Researcher: The target is a bacterial acetyltransferase, or possibly one domain of it: MFLLHRPTQVLVEILELSDLFDPFKAEVLGRSHAGEELQDPALFPKAEMRFPSEESLPICWLDGHYREHLHLGQSRMAVS

The starting nanobody, numbered sequentially along its chain, is: QVQLQESGGGLVQAGGSLRLSCAASGFTGSLEMTGWYRQAPGKEREFVAAILNTGSTVYADSVKGRFTISRDNAKNTVYLQMNSLKPEDTAVYYCAALFFRSGGYYFYWGQGTQVTVSS

Modeller: All structures and binding changes here are computed predictions, not measurements.

Researcher: Should the binder mutant Ala50Ile+Tyr105Met go into the affinity-maturation round?

Modeller: No; it is predicted to undermine binding. In the parent sequence, Ala50 in CDR2 rests against target Phe21, while Tyr105 in CDR3 contacts target Phe51 and Glu55, hydrogen-bonding to the latter through its backbone. The mutant cannot be placed reliably, and neither mutation can be blamed alone.

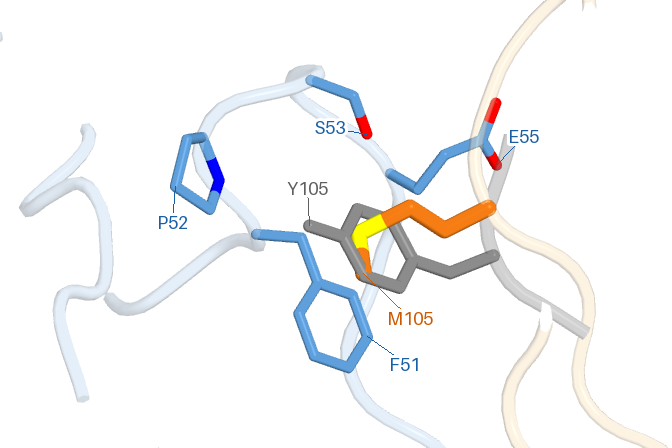
Tyr105Met, with the old side chain gray, the new one orange, and target Phe51, Pro52, Ser53 and Glu55 blue. These views use one predicted model apiece and draw its polar contacts as dashes; some don't hold up in repeat predictions, and the text doesn't count them.

Researcher: Is Gly104Arg in CDR3 harmful or helpful?

Modeller: Helpful, by the prediction, so it joins the parent sequence. Glycine only grazes target Glu55, whereas arginine lies against it. A long, positively charged side chain plausibly suits this acidic neighbour.

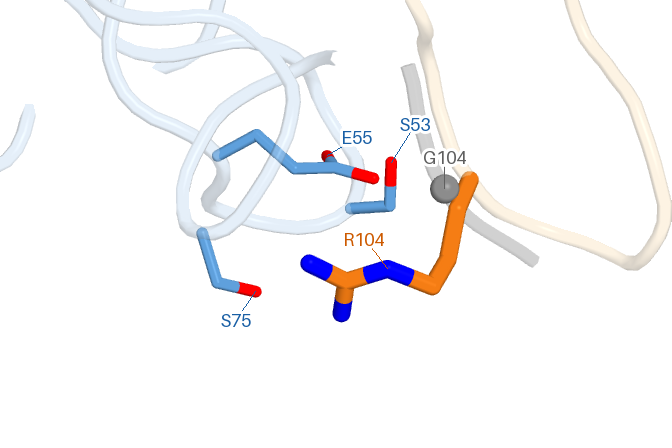
Gly104Arg, with target Ser53, Glu55 and Ser75.

Researcher: Does Phe107Leu in CDR3 reduce how well the binder holds onto the target?

Modeller: Yes, the modelled hold is reduced, so Phe107 stays. Its ring sits against target Pro58, Cys60 and Trp61. Leucine loses those contacts and instead forms a backbone-to-backbone hydrogen bond with target Ser75, which apparently cannot replace an aromatic ring on that hydrophobic patch.

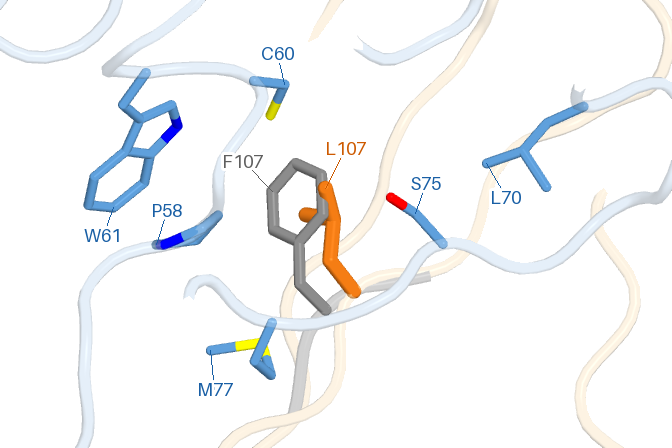
Phe107Leu, with target residues including Pro58, Cys60, Trp61 and Ser75.

Researcher: Would Val58Gly in CDR2 make the binder better?

Modeller: Probably, yes; predicted binding improves greatly, and Gly58 is carried forward. Valine presses against target Leu17, Ser18 and Phe21, while glycine only brushes the first two. Meanwhile, binder Phe47 gains contact with target Ser18, and binder Met33 with target Trp61. Removing the branched side chain may let the surrounding surfaces settle together.

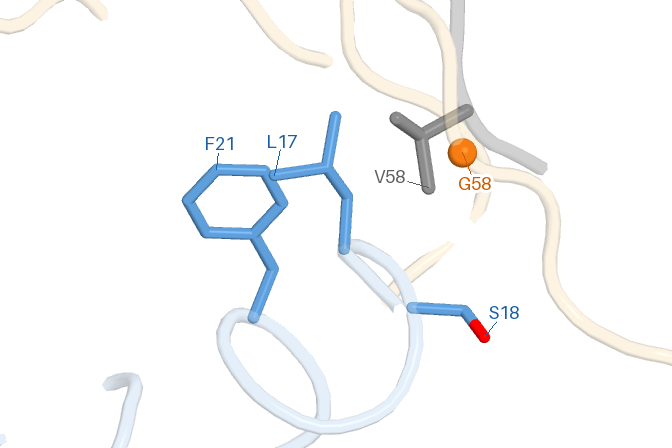
Val58Gly, with target Leu17, Ser18 and Phe21.

Researcher: I'm tempted to drop Arg101Leu from the panel. Would that mean missing a better binder?

Modeller: No, it is expected to bind about the same, and the parent sequence stands. Neither residue at this CDR3 position keeps a lasting contact with the target, which probably explains why losing the charge matters little.

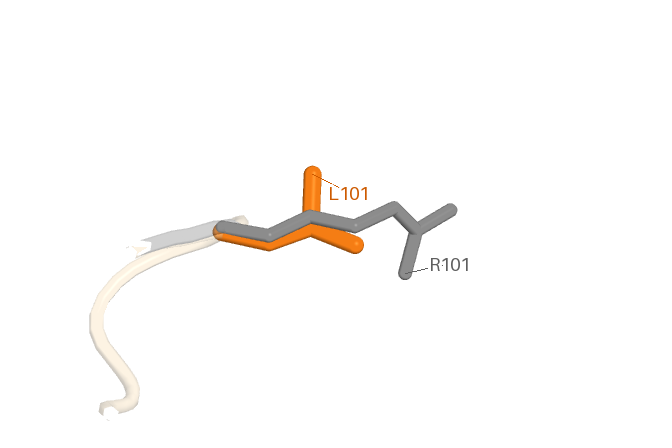
Arg101Leu, with no target residue close enough to draw.

Researcher: Should Leu98Tyr in CDR3 go into affinity maturation?

Modeller: No; it is predicted to undermine binding severely. Leucine makes a hydrophobic contact with target Phe51, and the mutant has no dependable bound arrangement. A larger ring with a polar hydroxyl may fit poorly here, though there are no new contacts to confirm that.

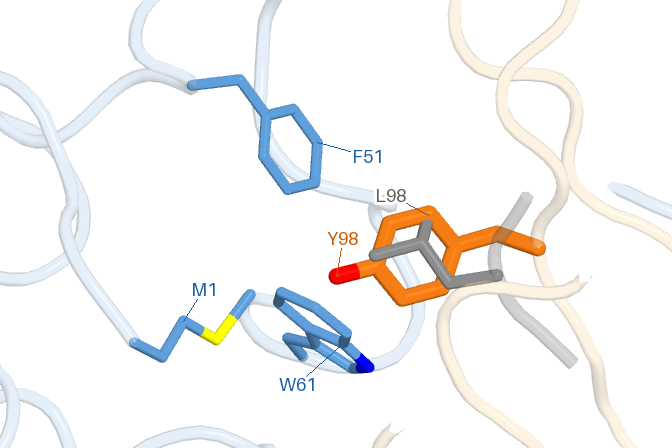
Leu98Tyr, with target Met1, Phe51 and Trp61.

Researcher: Is Ser56Lys+Gly58Val in CDR2 harmful or helpful?

Modeller: Very harmful, according to the prediction. Lysine leans on target Leu17, which serine hardly reaches, and valine again meets target Leu17, Ser18 and Phe21. Binder Phe47 loses target Asp22, and binder Leu52 loses target Met1. Given the earlier result at position 58, valine is the likely cause; lysine's own effect is unresolved.

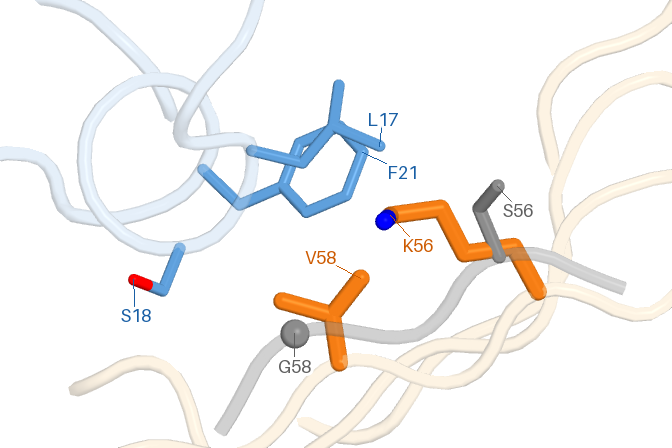
Ser56Lys+Gly58Val, with target Leu17, Ser18 and Phe21.

Researcher: Does Ala50Tyr loosen the binder's hold?

Modeller: Yes, the computed hold is weaker, so Ala50 stays. Alanine touches target Phe21, while tyrosine also reaches target Leu17 and Ser18, and binder Leu52 loses target Met1. Extra bulk against this target helix may push neighbouring parts of the interface apart, even as it adds contacts locally.

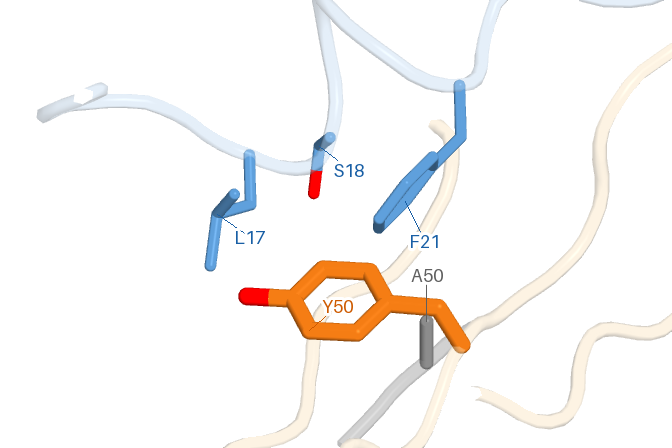
Ala50Tyr, with target Leu17, Ser18 and Phe21.

Researcher: Would Gly103Tyr in CDR3 make the binder better?

Modeller: Probably not; predicted binding looks unchanged. Like glycine, tyrosine only skims target Ser53 and Glu55, so the added ring seems to find no surface to cover.

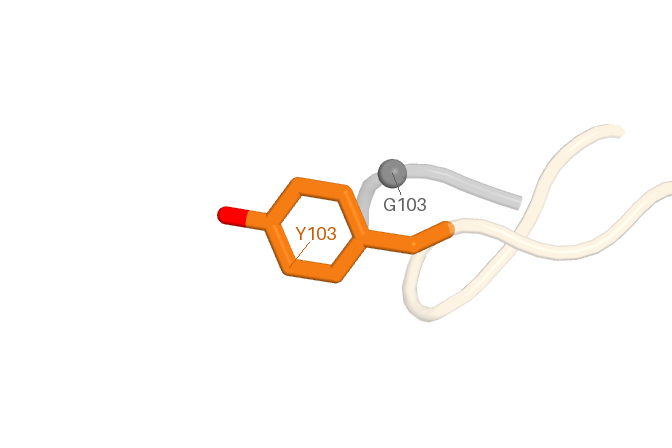
Gly103Tyr, with no target residue near enough to show.

Researcher: If I drop Leu98Pro from the panel, would I miss a better binder?

Modeller: No, drop it; predicted binding declines sharply. Leucine's contact with target Phe51 gives way to a complex too uncertain to interpret. Proline restricts the backbone and lacks an amide hydrogen, so it may distort the base of CDR3.

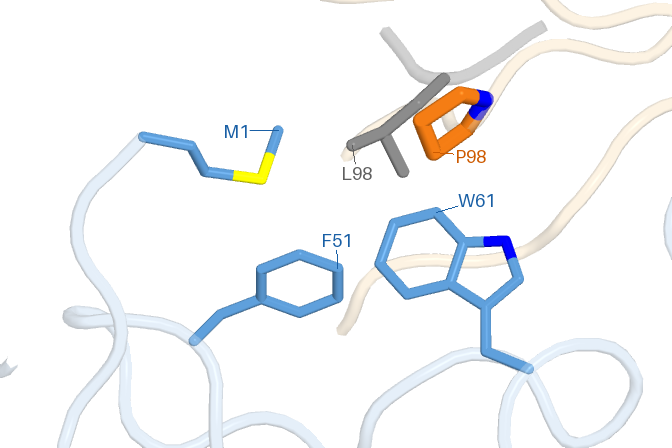
Leu98Pro laid onto the parent sequence's pose, with target Met1, Phe51 and Trp61.

Researcher: Should Gly58Asn go into the affinity-maturation round?

Modeller: No; modelled binding is far weaker. Asparagine sits against target Ser18, which glycine scarcely meets, and binder Met33 loses target Trp61. Since polar asparagine and hydrophobic valine both fare much worse than glycine, the issue is probably space or backbone flexibility more than polarity.

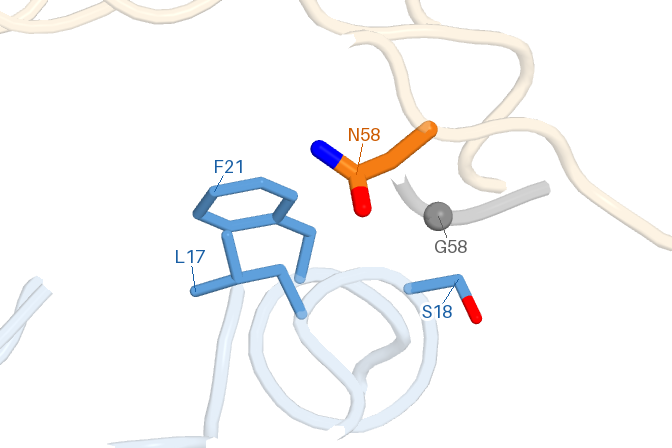
Gly58Asn, with target Leu17, Ser18 and Phe21.

Researcher: Is Gly103Asn+Tyr108Val in CDR3 harmful or helpful?

Modeller: Neither, by the prediction, so the parent sequence stands. Position 103 remains at the fringe of target Ser53 and Glu55, and neither residue at 108 engages the target consistently in this comparison.

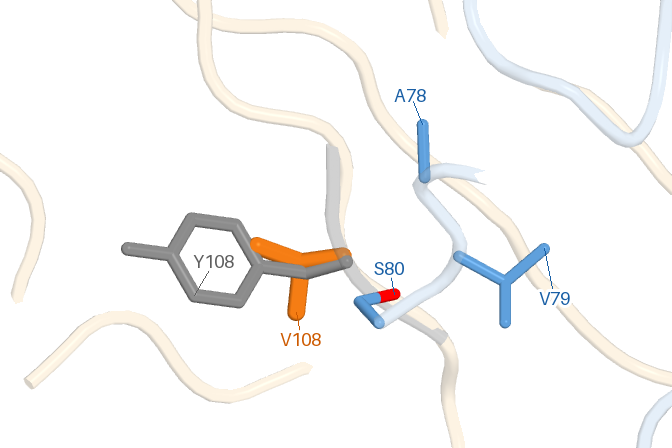
Tyr108Val, with target Ala78, Val79 and Ser80.

Researcher: Does Ser56Asn+Tyr59Phe in CDR2 reduce the hold on the target?

Modeller: No, the expected hold is about the same, and neither mutation is kept. Before and after, position 56 only grazes target Leu17, and position 59 target Ser18. These modest chemical changes seem to have little to disturb.

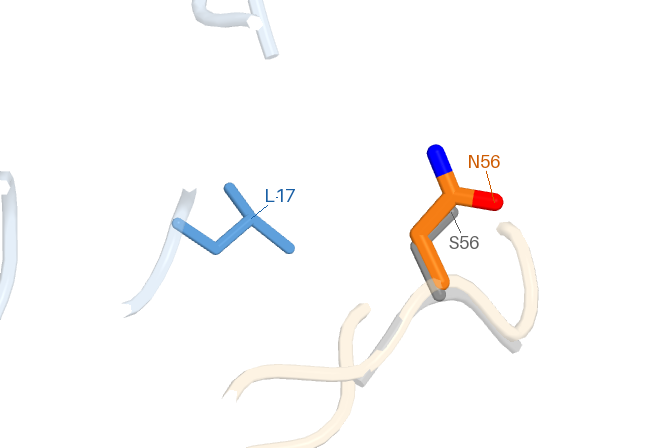
Ser56Asn, with target Leu17.

Researcher: Would Met33Ala+Leu52Asp make the binder better?

Modeller: Probably, yes; predicted binding improves, and both enter the parent sequence. In CDR1, Ala33 keeps methionine's contact with target Phe21 but gives up Trp61. In CDR2, Asp52 keeps leucine's contacts with target Met1 and Leu17, leaves Phe21, and adds a hydrogen bond to the Met1 backbone. Binder Tyr37 now rests against target Phe21, although binder Glu44 and Arg104 lose some packing. The hydrogen bond or the extra room around Phe21 could explain the gain, but neither mutation is isolated.

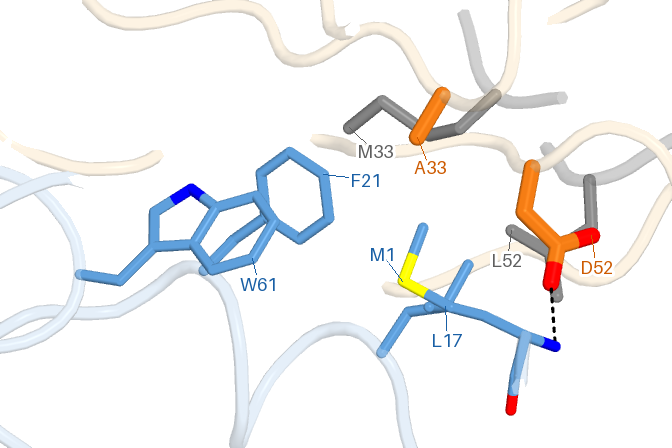
Met33Ala+Leu52Asp, with target Met1, Leu17, Phe21 and Trp61.

Researcher: I'm tempted to drop Leu98Phe. Would that mean missing a better binder?

Modeller: No, drop it; computed binding declines. Phenylalanine retains leucine's contact with target Phe51 and adds target Met1, so the contacts alone do not explain the loss. Together with the tyrosine result, it suggests that an aromatic ring fits this site less well than leucine.

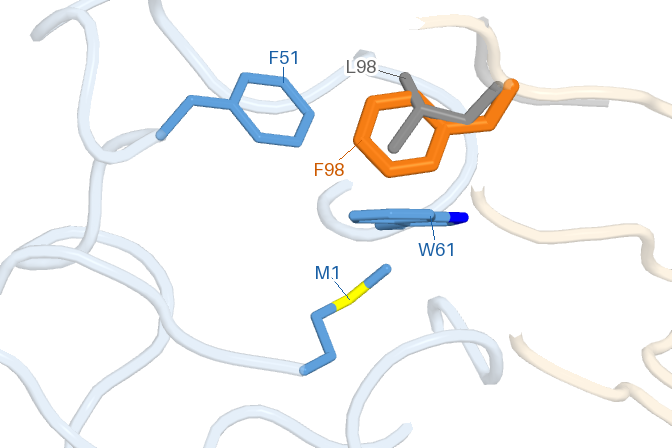
Leu98Phe, with target Met1, Phe51 and Trp61.

Researcher: Should Thr34Ala in CDR1 go into affinity maturation?

Modeller: Optional; predicted binding seems unaffected, and Thr34 stays. Either residue makes only glancing contact with target Phe21. Binder Ala33 picks up target Met1, without evident benefit.

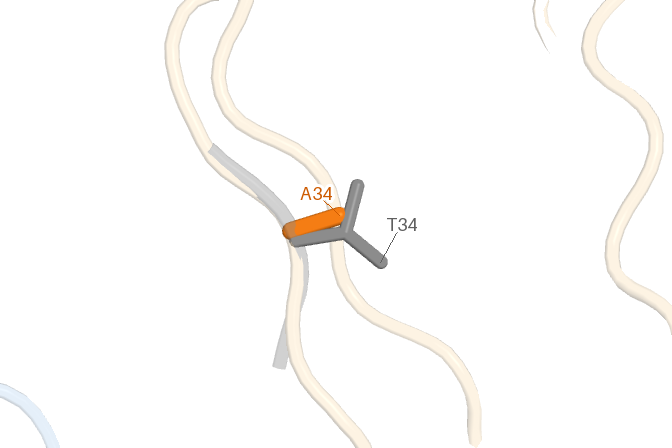
Thr34Ala, with no target residue close enough to draw.

Researcher: Which design ranks best overall?

Modeller: The one carrying Met33Ala+Leu52Asp+Val58Gly+Gly104Arg, which has a confidently modelled interface and is predicted to bind far better than the start: QVQLQESGGGLVQAGGSLRLSCAASGFTGSLEATGWYRQAPGKEREFVAAIDNTGSTGYADSVKGRFTISRDNAKNTVYLQMNSLKPEDTAVYYCAALFFRSGRYYFYWGQGTQVTVSS

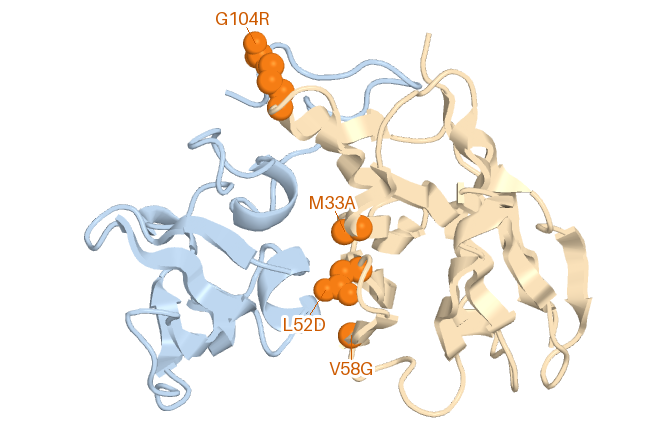
The whole final complex, with the target pale blue, the binder pale orange and the side chains that differ from the start as orange spheres.

Researcher: What does this target want from a binder?

Modeller: The predictions favor room around the target helix bearing Leu17, Ser18 and Phe21. That means glycine at binder position 58 and alanine at 50, with the framework aromatics Tyr37 and Phe47 against target Phe21. Binder Ala33 and Asp52 are favored as a pair, the aspartate hydrogen-bonding to the backbone of target Met1.

In CDR3, they favor Leu98 and Tyr105 against target Phe51, and Arg104, which forms a salt bridge with target Glu55 in the final model. An aromatic Phe107 covers target Pro58, Cys60 and Trp61, and framework Trp109 meets target Cys60 and Leu70.

They disfavor valine or asparagine at binder position 58, tyrosine at 50, aromatics or proline at 98, and leucine at 107. The mutations tried at 34, 59, 101, 103 and 108 change little. Near the target helix especially, the predictions favor a small residue that lets its neighbours fit over a larger one that adds contacts of its own.